Fitting a nanobody to a bacterial methyltransferase domain

A site that mixes oily side chains, exposed backbone and charged groups poses a chemical problem: a binder must cover the nonpolar surface without leaving polar atoms buried and unpaired. Here the site belongs to a methyltransferase domain-containing protein from Bacillales, and the binder is a nanobody. All structures and binding effects below are computed, so experiments might tell a different story.

Target sequence: MTTTNWQRQDVTQHYLEQVRGGIPFGVEQVKMTLQLINHFTPNPKRVMDLGCGNGFLAEILLKAYPEASALLIDHSEPMIQVAREYMSDYSNRCEIIQGDFSHSILKYVEPNSIDCIVSGFAIHHLTHEKKKALYREIHDVLVDGGIFINIEHTASATPAIEKLHDELFIDHLAFHNKRDRAAVATEYYNRPDKEDNILERVDIQVNWLREIGFQHSDCYFKWMELAVFGGVK

Starting nanobody: ELQLVESGGGLVQAGGSLTVSCAASGDRFSLLKVGWSRQAPGKERELVAEIQPDGTANYADTVKGRFTISRDNAKNTLYLQMNSLKPEDTAMYYCAAEQLYANIPVPHWGQGTQVTVSG

Computed backbone of the complex, before any changes:
Amino acid sequence: MTTTNWQRQDVTQHYLEQVRGGIPFGVEQVKMTLQLINHFTPNPKRVMDLGCGNGFLAEILLKAYPEASALLIDHSEPMIQVAREYMSDYSNRCEIIQGDFSHSILKYVEPNSIDCIVSGFAIHHLTHEKKKALYREIHDVLVDGGIFINIEHTASATPAIEKLHDELFIDHLAFHNKRDRAAVATEYYNRPDKEDNILERVDIQVNWLREIGFQHSDCYFKWMELAVFGGVK
Amino acid sequence: ELQLVESGGGLVQAGGSLTVSCAASGDRFSLLKVGWSRQAPGKERELVAEIQPDGTANYADTVKGRFTISRDNAKNTLYLQMNSLKPEDTAMYYCAAEQLYANIPVPHWGQGTQVTVSG
Repeated sequence: MTTTNWQRQDVTQHYLEQVRGGIPFGVEQVKMTLQLINHFTPNPKRVMDLGCGNGFLAEILLKAYPEASALLIDHSEPMIQVAREYMSDYSNRCEIIQGDFSHSILKYVEPNSIDCIVSGFAIHHLTHEKKKALYREIHDVLVDGGIFINIEHTASATPAIEKLHDELFIDHLAFHNKRDRAAVATEYYNRPDKEDNILERVDIQVNWLREIGFQHSDCYFKWMELAVFGGVK
Repeated sequence: ELQLVESGGGLVQAGGSLTVSCAASGDRFSLLKVGWSRQAPGKERELVAEIQPDGTANYADTVKGRFTISRDNAKNTLYLQMNSLKPEDTAMYYCAAEQLYANIPVPHWGQGTQVTVSG
């Protein structure tokens, strides 16, 4: 049975459009991630999702790379239960572990064993020292030629830019969810997860990756505080 | 795409009862945190009740003991049983669900169903 490229692109695009309701340019961020993998680490066999949440990114990777298996890690027991159900169609291709990546991932995975590591909106909860330590371990865990891609919330350079980011984000949410802007703004500014964020500028984090030894490290996509960045081992 | 459609609103006398429902389209309804919010004219939208995937429910103080939220995952349906209705319960009632993009909640909302309590 042959699936045409057009049919796969239409199905993928429709599935991803739900992301726009929560994240400006979320579809583009996922597409950039897949483009990077296809270019640097094509046909990955083992992928890893750090701070996996419900498994959304891992599911996308397993759909895109039929021969891949995935390791999913999240510290939240309730979230792990959600991920097991969310990923149930992939149970023979994924392992889901409750784990705390703020204290080392090397107890869950061996050095030089993973082709592609992704993370989505999880690493920004770590202190800057723990971010650097995690990036060093990510480098150790990747195979030669393996890729790390972080889809992430990063710091604005100034408070004035941060305010613009917030206003544009609110505009986006109100438009795509067809909601009153004032109500969305109230919810946005009262989000409890905003107080747990320890953001750093993407240019500083890319420099950390270069110092660790990642090649081709860059910010591959940026819209205000939202970025896709990473590097290749 | 997740879509939410409310129904069951209407006119009811004070002291009466009414059940509103929300039909969800999608095959992962059981994994969502879902709930009801309401908005009366000239007032801010307020959370009424929410229910977790594991069935744990939370209620606003103004409705505790009078309203019951429940879900039927086999039918992809959320319910709100409203008893001992008061005129101040008059509002547009909205169904809501949260779906995650990685670790970011993506809200989905219905168009609402009107509940009017007379007397």

Numbering runs sequentially along each chain, not by an antibody scheme. Of the nanobody's three binding loops, CDR3 makes most of the starting contacts, meeting target residues such as Ile23, Phe56 and Phe121, while CDR1 lies against the target's Tyr86. Each round alters the parent, meaning the best design so far.

Round 1. The binder's Arg28, in CDR1, forms a salt bridge with target Glu59 and both hydrogen-bonds to and rests against target Tyr86. What does R28V do?

Prediction: The modelled interaction gets weaker, and the parent stays. The variant cannot be placed reliably, but valine can supply neither the charge nor the side-chain hydrogen bond, a likely cost.

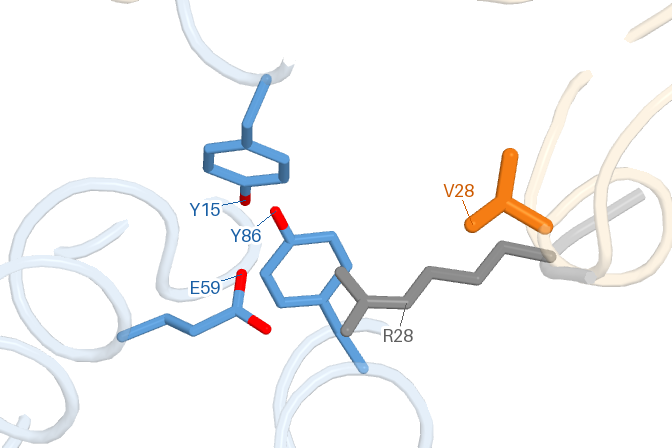
R28V overlaid on the parent's pose near target Glu59 and Tyr86, with the old side chain gray, the new one orange and target residues blue. Here and below, any dashes link polar atoms that lie close in one sampled model; some don't hold up in repeat predictions, and the text doesn't count them.

Round 2. How does the longer leucine of R28L fare in place of the arginine that meets target Glu59 and Tyr86?

Prediction: This variant is predicted to bind more weakly and is dropped. Its placement is also uncertain; extra hydrocarbon apparently cannot replace arginine's polar tip.

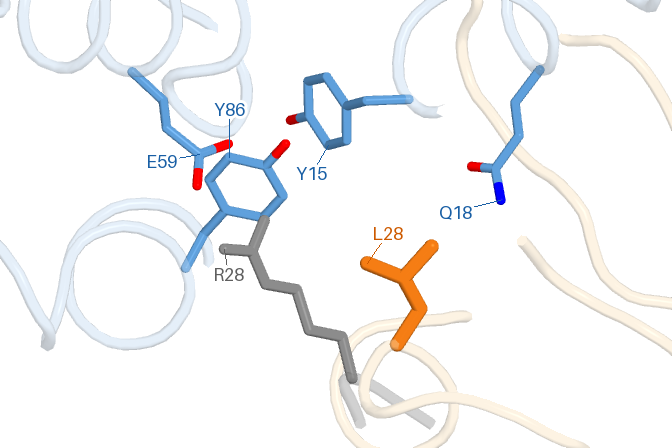
R28L overlaid on the parent's pose near target Glu59 and Tyr86.

Round 3. In CDR3, Tyr101 touches the target's Val19, Ile23, Val30, Phe56 and Phe121. What follows from Y101L?

Prediction: The modelled interface improves, making this the parent. Leu101 meets target Gln18, Val19 and Phe56. Its neighbours Leu100 and Ala102 give up some packing, but their backbones gain hydrogen bonds to target Asn54. The smaller side chain may let the loop settle more comfortably.

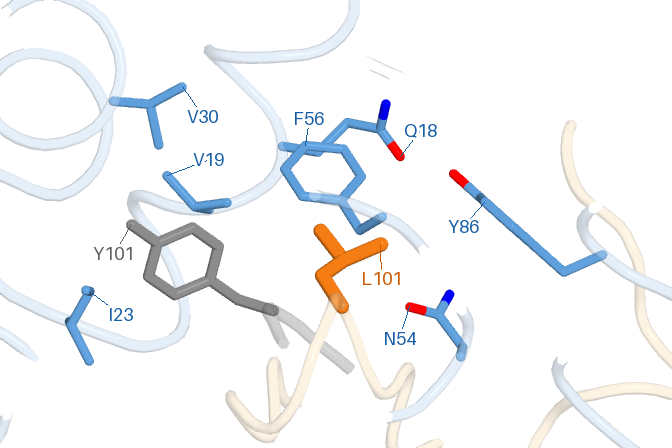
Y101L among target residues including Gln18, Val19, Asn54 and Phe56.

Round 4. The binder's Pro53, in CDR2, has no steady contact. In CDR3, Ala102 touches target Leu57 and bonds through its backbone to Asn54, Val106 covers target Gly21 and Gly22, and Pro107 grazes those glycines and Asn177. What comes of P53M+A102M+V106L+P107L?

Prediction: The modelled interaction gets much stronger, and all four changes carry forward. The pose shifts, with Met102 reaching among target Ile23, Val30, Phe56, Leu57, Phe121 and Ile151. Met53 meets target Val82, Leu106 still covers the glycines, and Leu107 lies against target Glu187. The binder's Trp109 gains a hydrogen bond to that glutamate, and its Pro105 meets target Arg191. Filling the hydrophobic pocket plausibly helps, though no single change can take the credit.

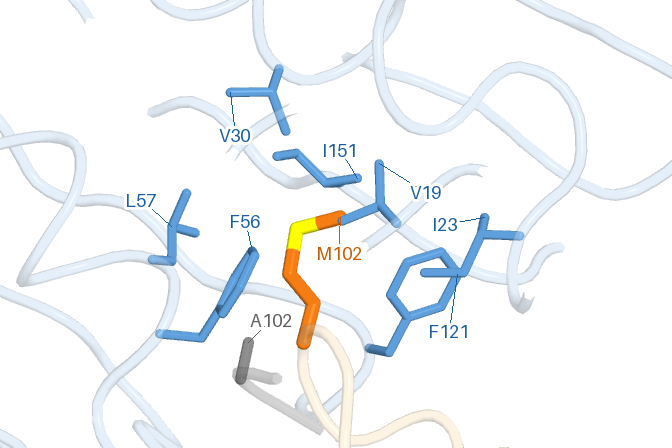
A102M with target Ile23, Val30, Phe56, Leu57, Phe121 and Ile151.

Round 5. The binder's Met102 now occupies that pocket. What happens with M102K, which brings another long, flexible side chain?

Prediction: Binding is predicted to be far weaker, so methionine stays. No dependable pose emerges. Burying lysine's charge among nonpolar residues is the probable penalty.

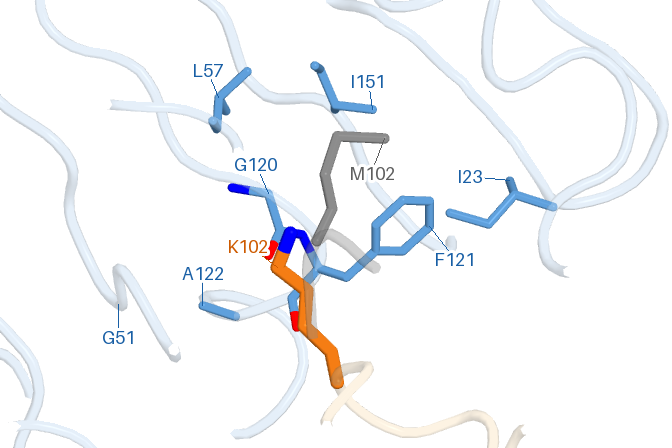
M102K overlaid on the parent's pose near target Ile23, Leu57, Phe121 and Ile151.

Round 6. How does the same pocket respond to M102F, which swaps methionine for an aromatic ring?

Prediction: The modelled interface deteriorates, and the parent is kept. Phe102 adds target Val19 and Ile60 but misses Ile151, while the binder's Leu101 loses Val19. A rigid ring may fit this space less well than a flexible chain.

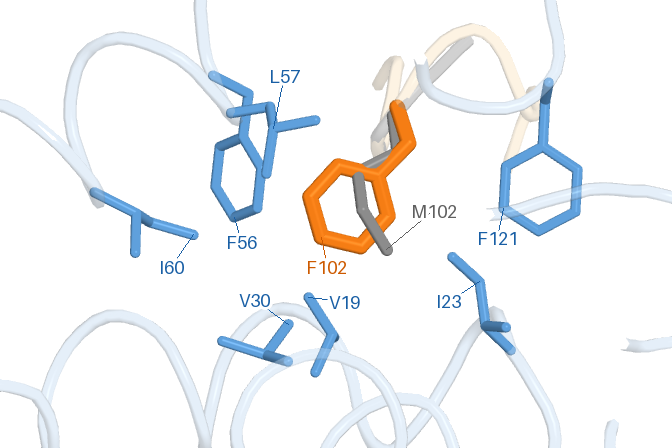
M102F among target residues including Val19, Phe56, Ile60 and Phe121.

Round 7. The binder's Met53 touches target Val82, Met102 fills the pocket, Ile104 meets target Ile23 and Phe121, and Leu106 covers the glycines. What is the effect of M53P+M102P+I104F+L106V?

Prediction: The variant is predicted to bind much more weakly and is discarded. With no trustworthy pose, blame is hard to assign. Proline at 102 is one suspect, since it constrains the backbone and lacks methionine's reach.

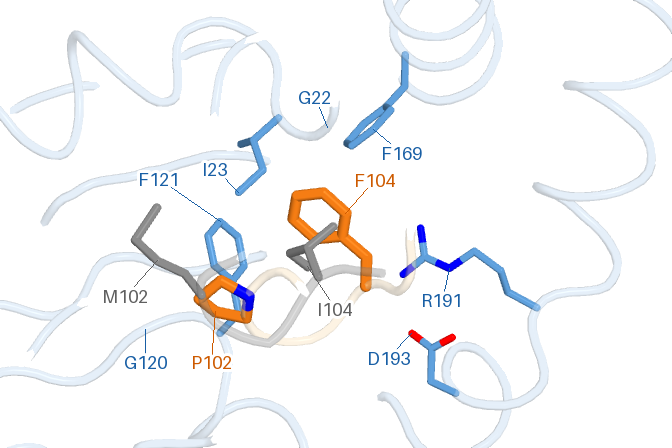
M102P+I104F overlaid on the parent's pose near target Ile23, Gly120 and Phe121.

Round 8. The binder's Arg28 still pairs with target Glu59 and Tyr86. Tyrosine can both pack and hydrogen-bond, so where does R28Y lead?

Prediction: The modelled interaction gets weaker, and arginine remains. Tyr28 rests against target Tyr86 but makes neither the salt bridge nor the hydrogen bond, suggesting that packing alone is a poor substitute.

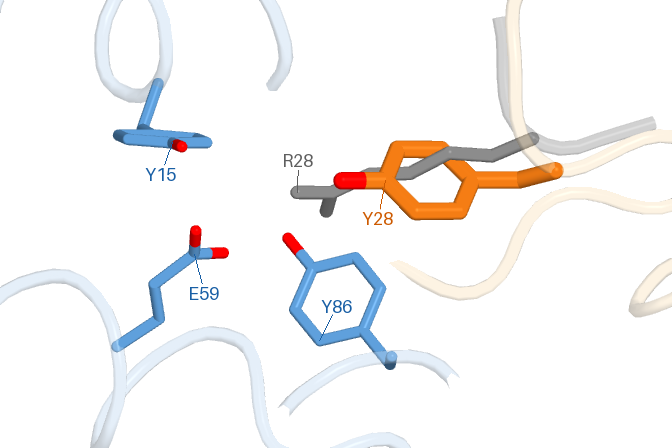
R28Y beside target Tyr15, Glu59 and Tyr86.

Round 9. What does R28V do in the present parent, where it again replaces the partner of target Glu59 and Tyr86?

Prediction: Weaker binding is predicted again, and the parent stands. Val28 has no steady target contact, presumably because it is too short as well as uncharged.

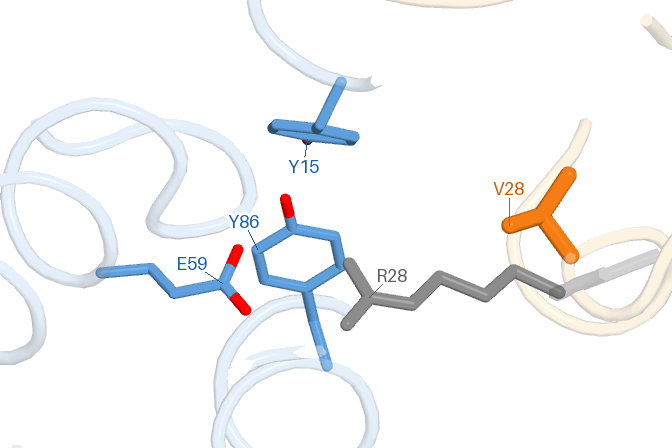
R28V beside target Tyr15, Glu59 and Tyr86.

Round 10. In CDR3, Leu100 leans on target Met79 while its backbone hydrogen-bonds to target Asn54. How does L100T fare?

Prediction: The modelled interface deteriorates, so leucine is retained. Thr100 keeps the backbone bond but loses Met79, and the binder's Met102 loses target Ile151. Leucine's nonpolar reach may help seat the loop.

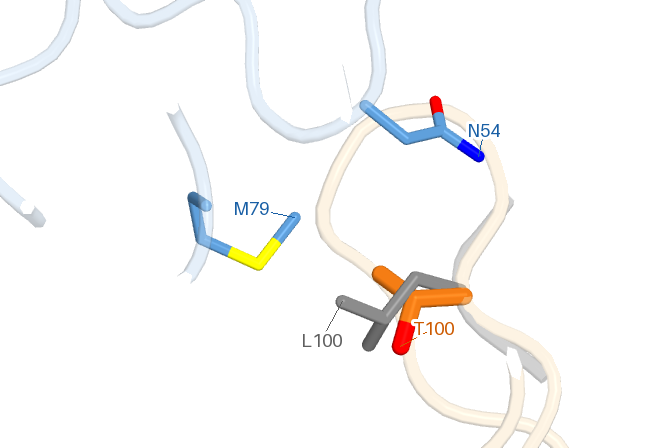
L100T with target Asn54 and Met79.

Round 11. Gln99, also in CDR3, only brushes target Gln18. What does Q99S bring?

Prediction: This variant is predicted to bind more weakly and is set aside. Ser99 has no steady contact. Glutamine's length may matter, though so faint a contact does not fully explain the result.

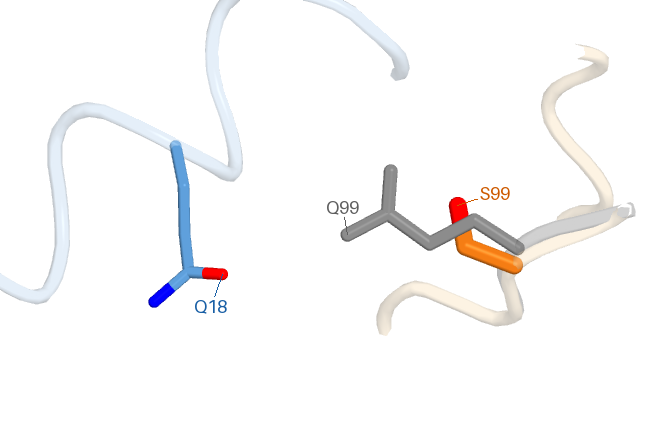
Q99S beside target Gln18.

Round 12. Ala57, in CDR2, has no steady target contact, while the binder's Leu100, Met102 and Leu106 meet Met79, the pocket and the glycines respectively. What results from A57I+L100I+M102F+L106V?

Prediction: The modelled interaction gets far weaker, leaving the parent in place. Ile57 makes no steady contact, Ile100 loses target Met79, Phe102 trades target Ile151 for Val19, and Val106 loses target Gly21. M102F was unfavorable alone, and the other packing losses may add to its cost.

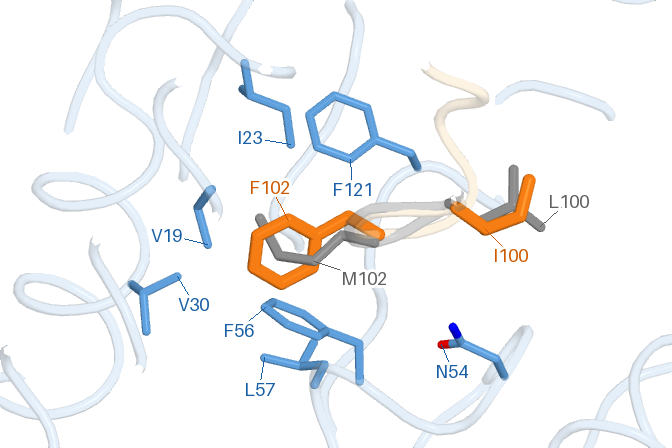
L100I+M102F near target Val19, Asn54, Phe56 and Phe121.

Round 13. What about A57I alone, at that CDR2 position without a steady target partner?

Prediction: The design is predicted to bind more tightly and becomes the parent. Ile57 still has no steady contact, but the binder's Met53 gains target Met79 and its Arg28 gains a hydrogen bond to the backbone of target Tyr86. The effect seems indirect, perhaps through loop positioning, and was apparently masked in the previous round.

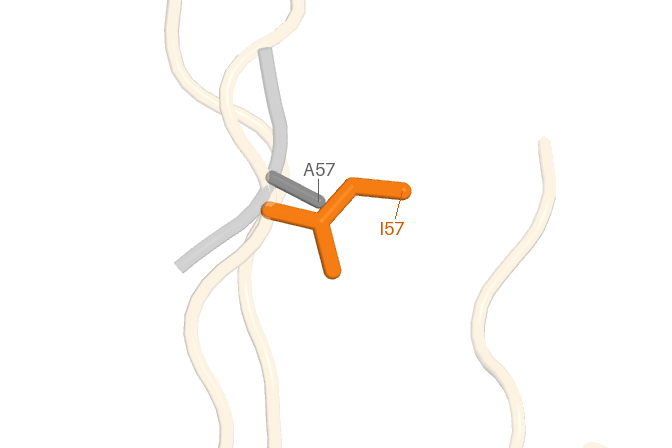
A57I, with no target residue close enough to draw.

Round 14. In CDR3, Leu101 touches target Gln18 and Phe56, Ile104 meets target Ile23 and Phe121, Pro105 rests on target Arg191, and Leu106 covers the glycines. How does L101F+I104L+P105Q+L106Y turn out?

Prediction: The modelled interface deteriorates sharply, and the changes are dropped. Phe101 trades target Gln18 for Ile23, Gln105 only skims Arg191, and Leu104 and Tyr106 keep their predecessors' partners. Among other losses, Met102 leaves target Ile23 and Leu107 leaves target Glu187. A ring at 101 may crowd Met102, but the four effects cannot be separated.

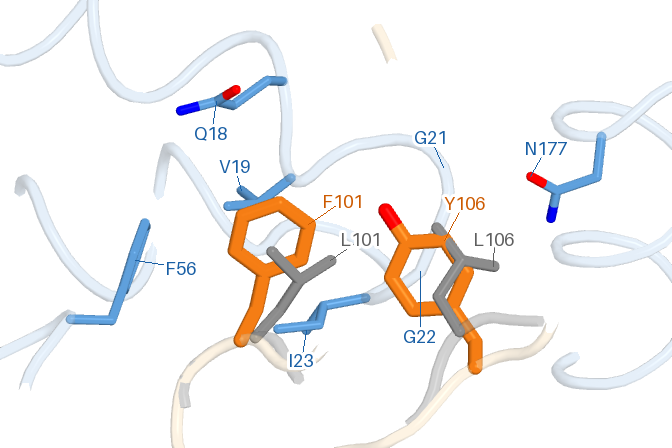
L101F+L106Y near target Gln18, Gly21, Gly22, Ile23 and Phe56.

The best design comes from round 13 and carries P53M+A57I+Y101L+A102M+V106L+P107L. Its interface is modelled with confidence, and it is predicted to bind much more tightly than the starting nanobody.

Final sequence: ELQLVESGGGLVQAGGSLTVSCAASGDRFSLLKVGWSRQAPGKERELVAEIQMDGTINYADTVKGRFTISRDNAKNTLYLQMNSLKPEDTAMYYCAAEQLLMNIPLLHWGQGTQVTVSG

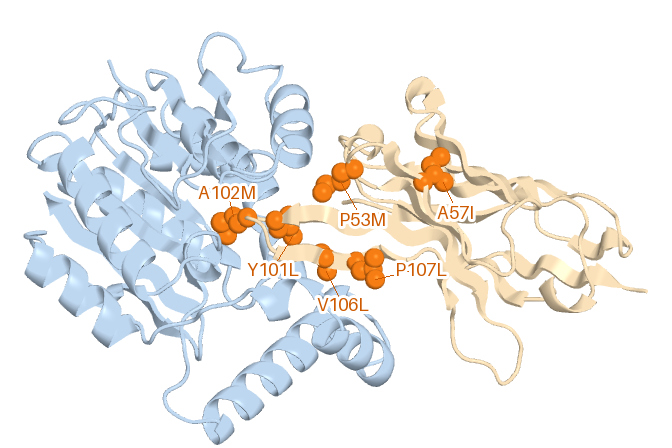
The final complex, with the target pale blue, the binder pale orange and side chains that differ from the start as orange spheres.

For this target, the predictions favor a CDR3 rich in nonpolar, nonaromatic side chains: flexible methionine at 102 for the hydrophobic pocket, leucine at 100 against target Met79, and leucine at 101 against target Phe56. The binder's Ile104, Pro105, Leu106, Leu107 and Met53 extend the packing, although none was tested alone, and its Ile57 appears to help indirectly.

They also favor polar partners around that core: arginine at 28 for target Glu59 and Tyr86, and glutamine at 99, which hydrogen-bonds to target Gln18 in the final model. The binder's Asn103, never varied, bonds to the backbone of target Gly51 and Gly120. The changes to avoid, by these predictions, are a charge or an aromatic ring at 102, uncharged replacements at 28, and shorter side chains at 99 or 100.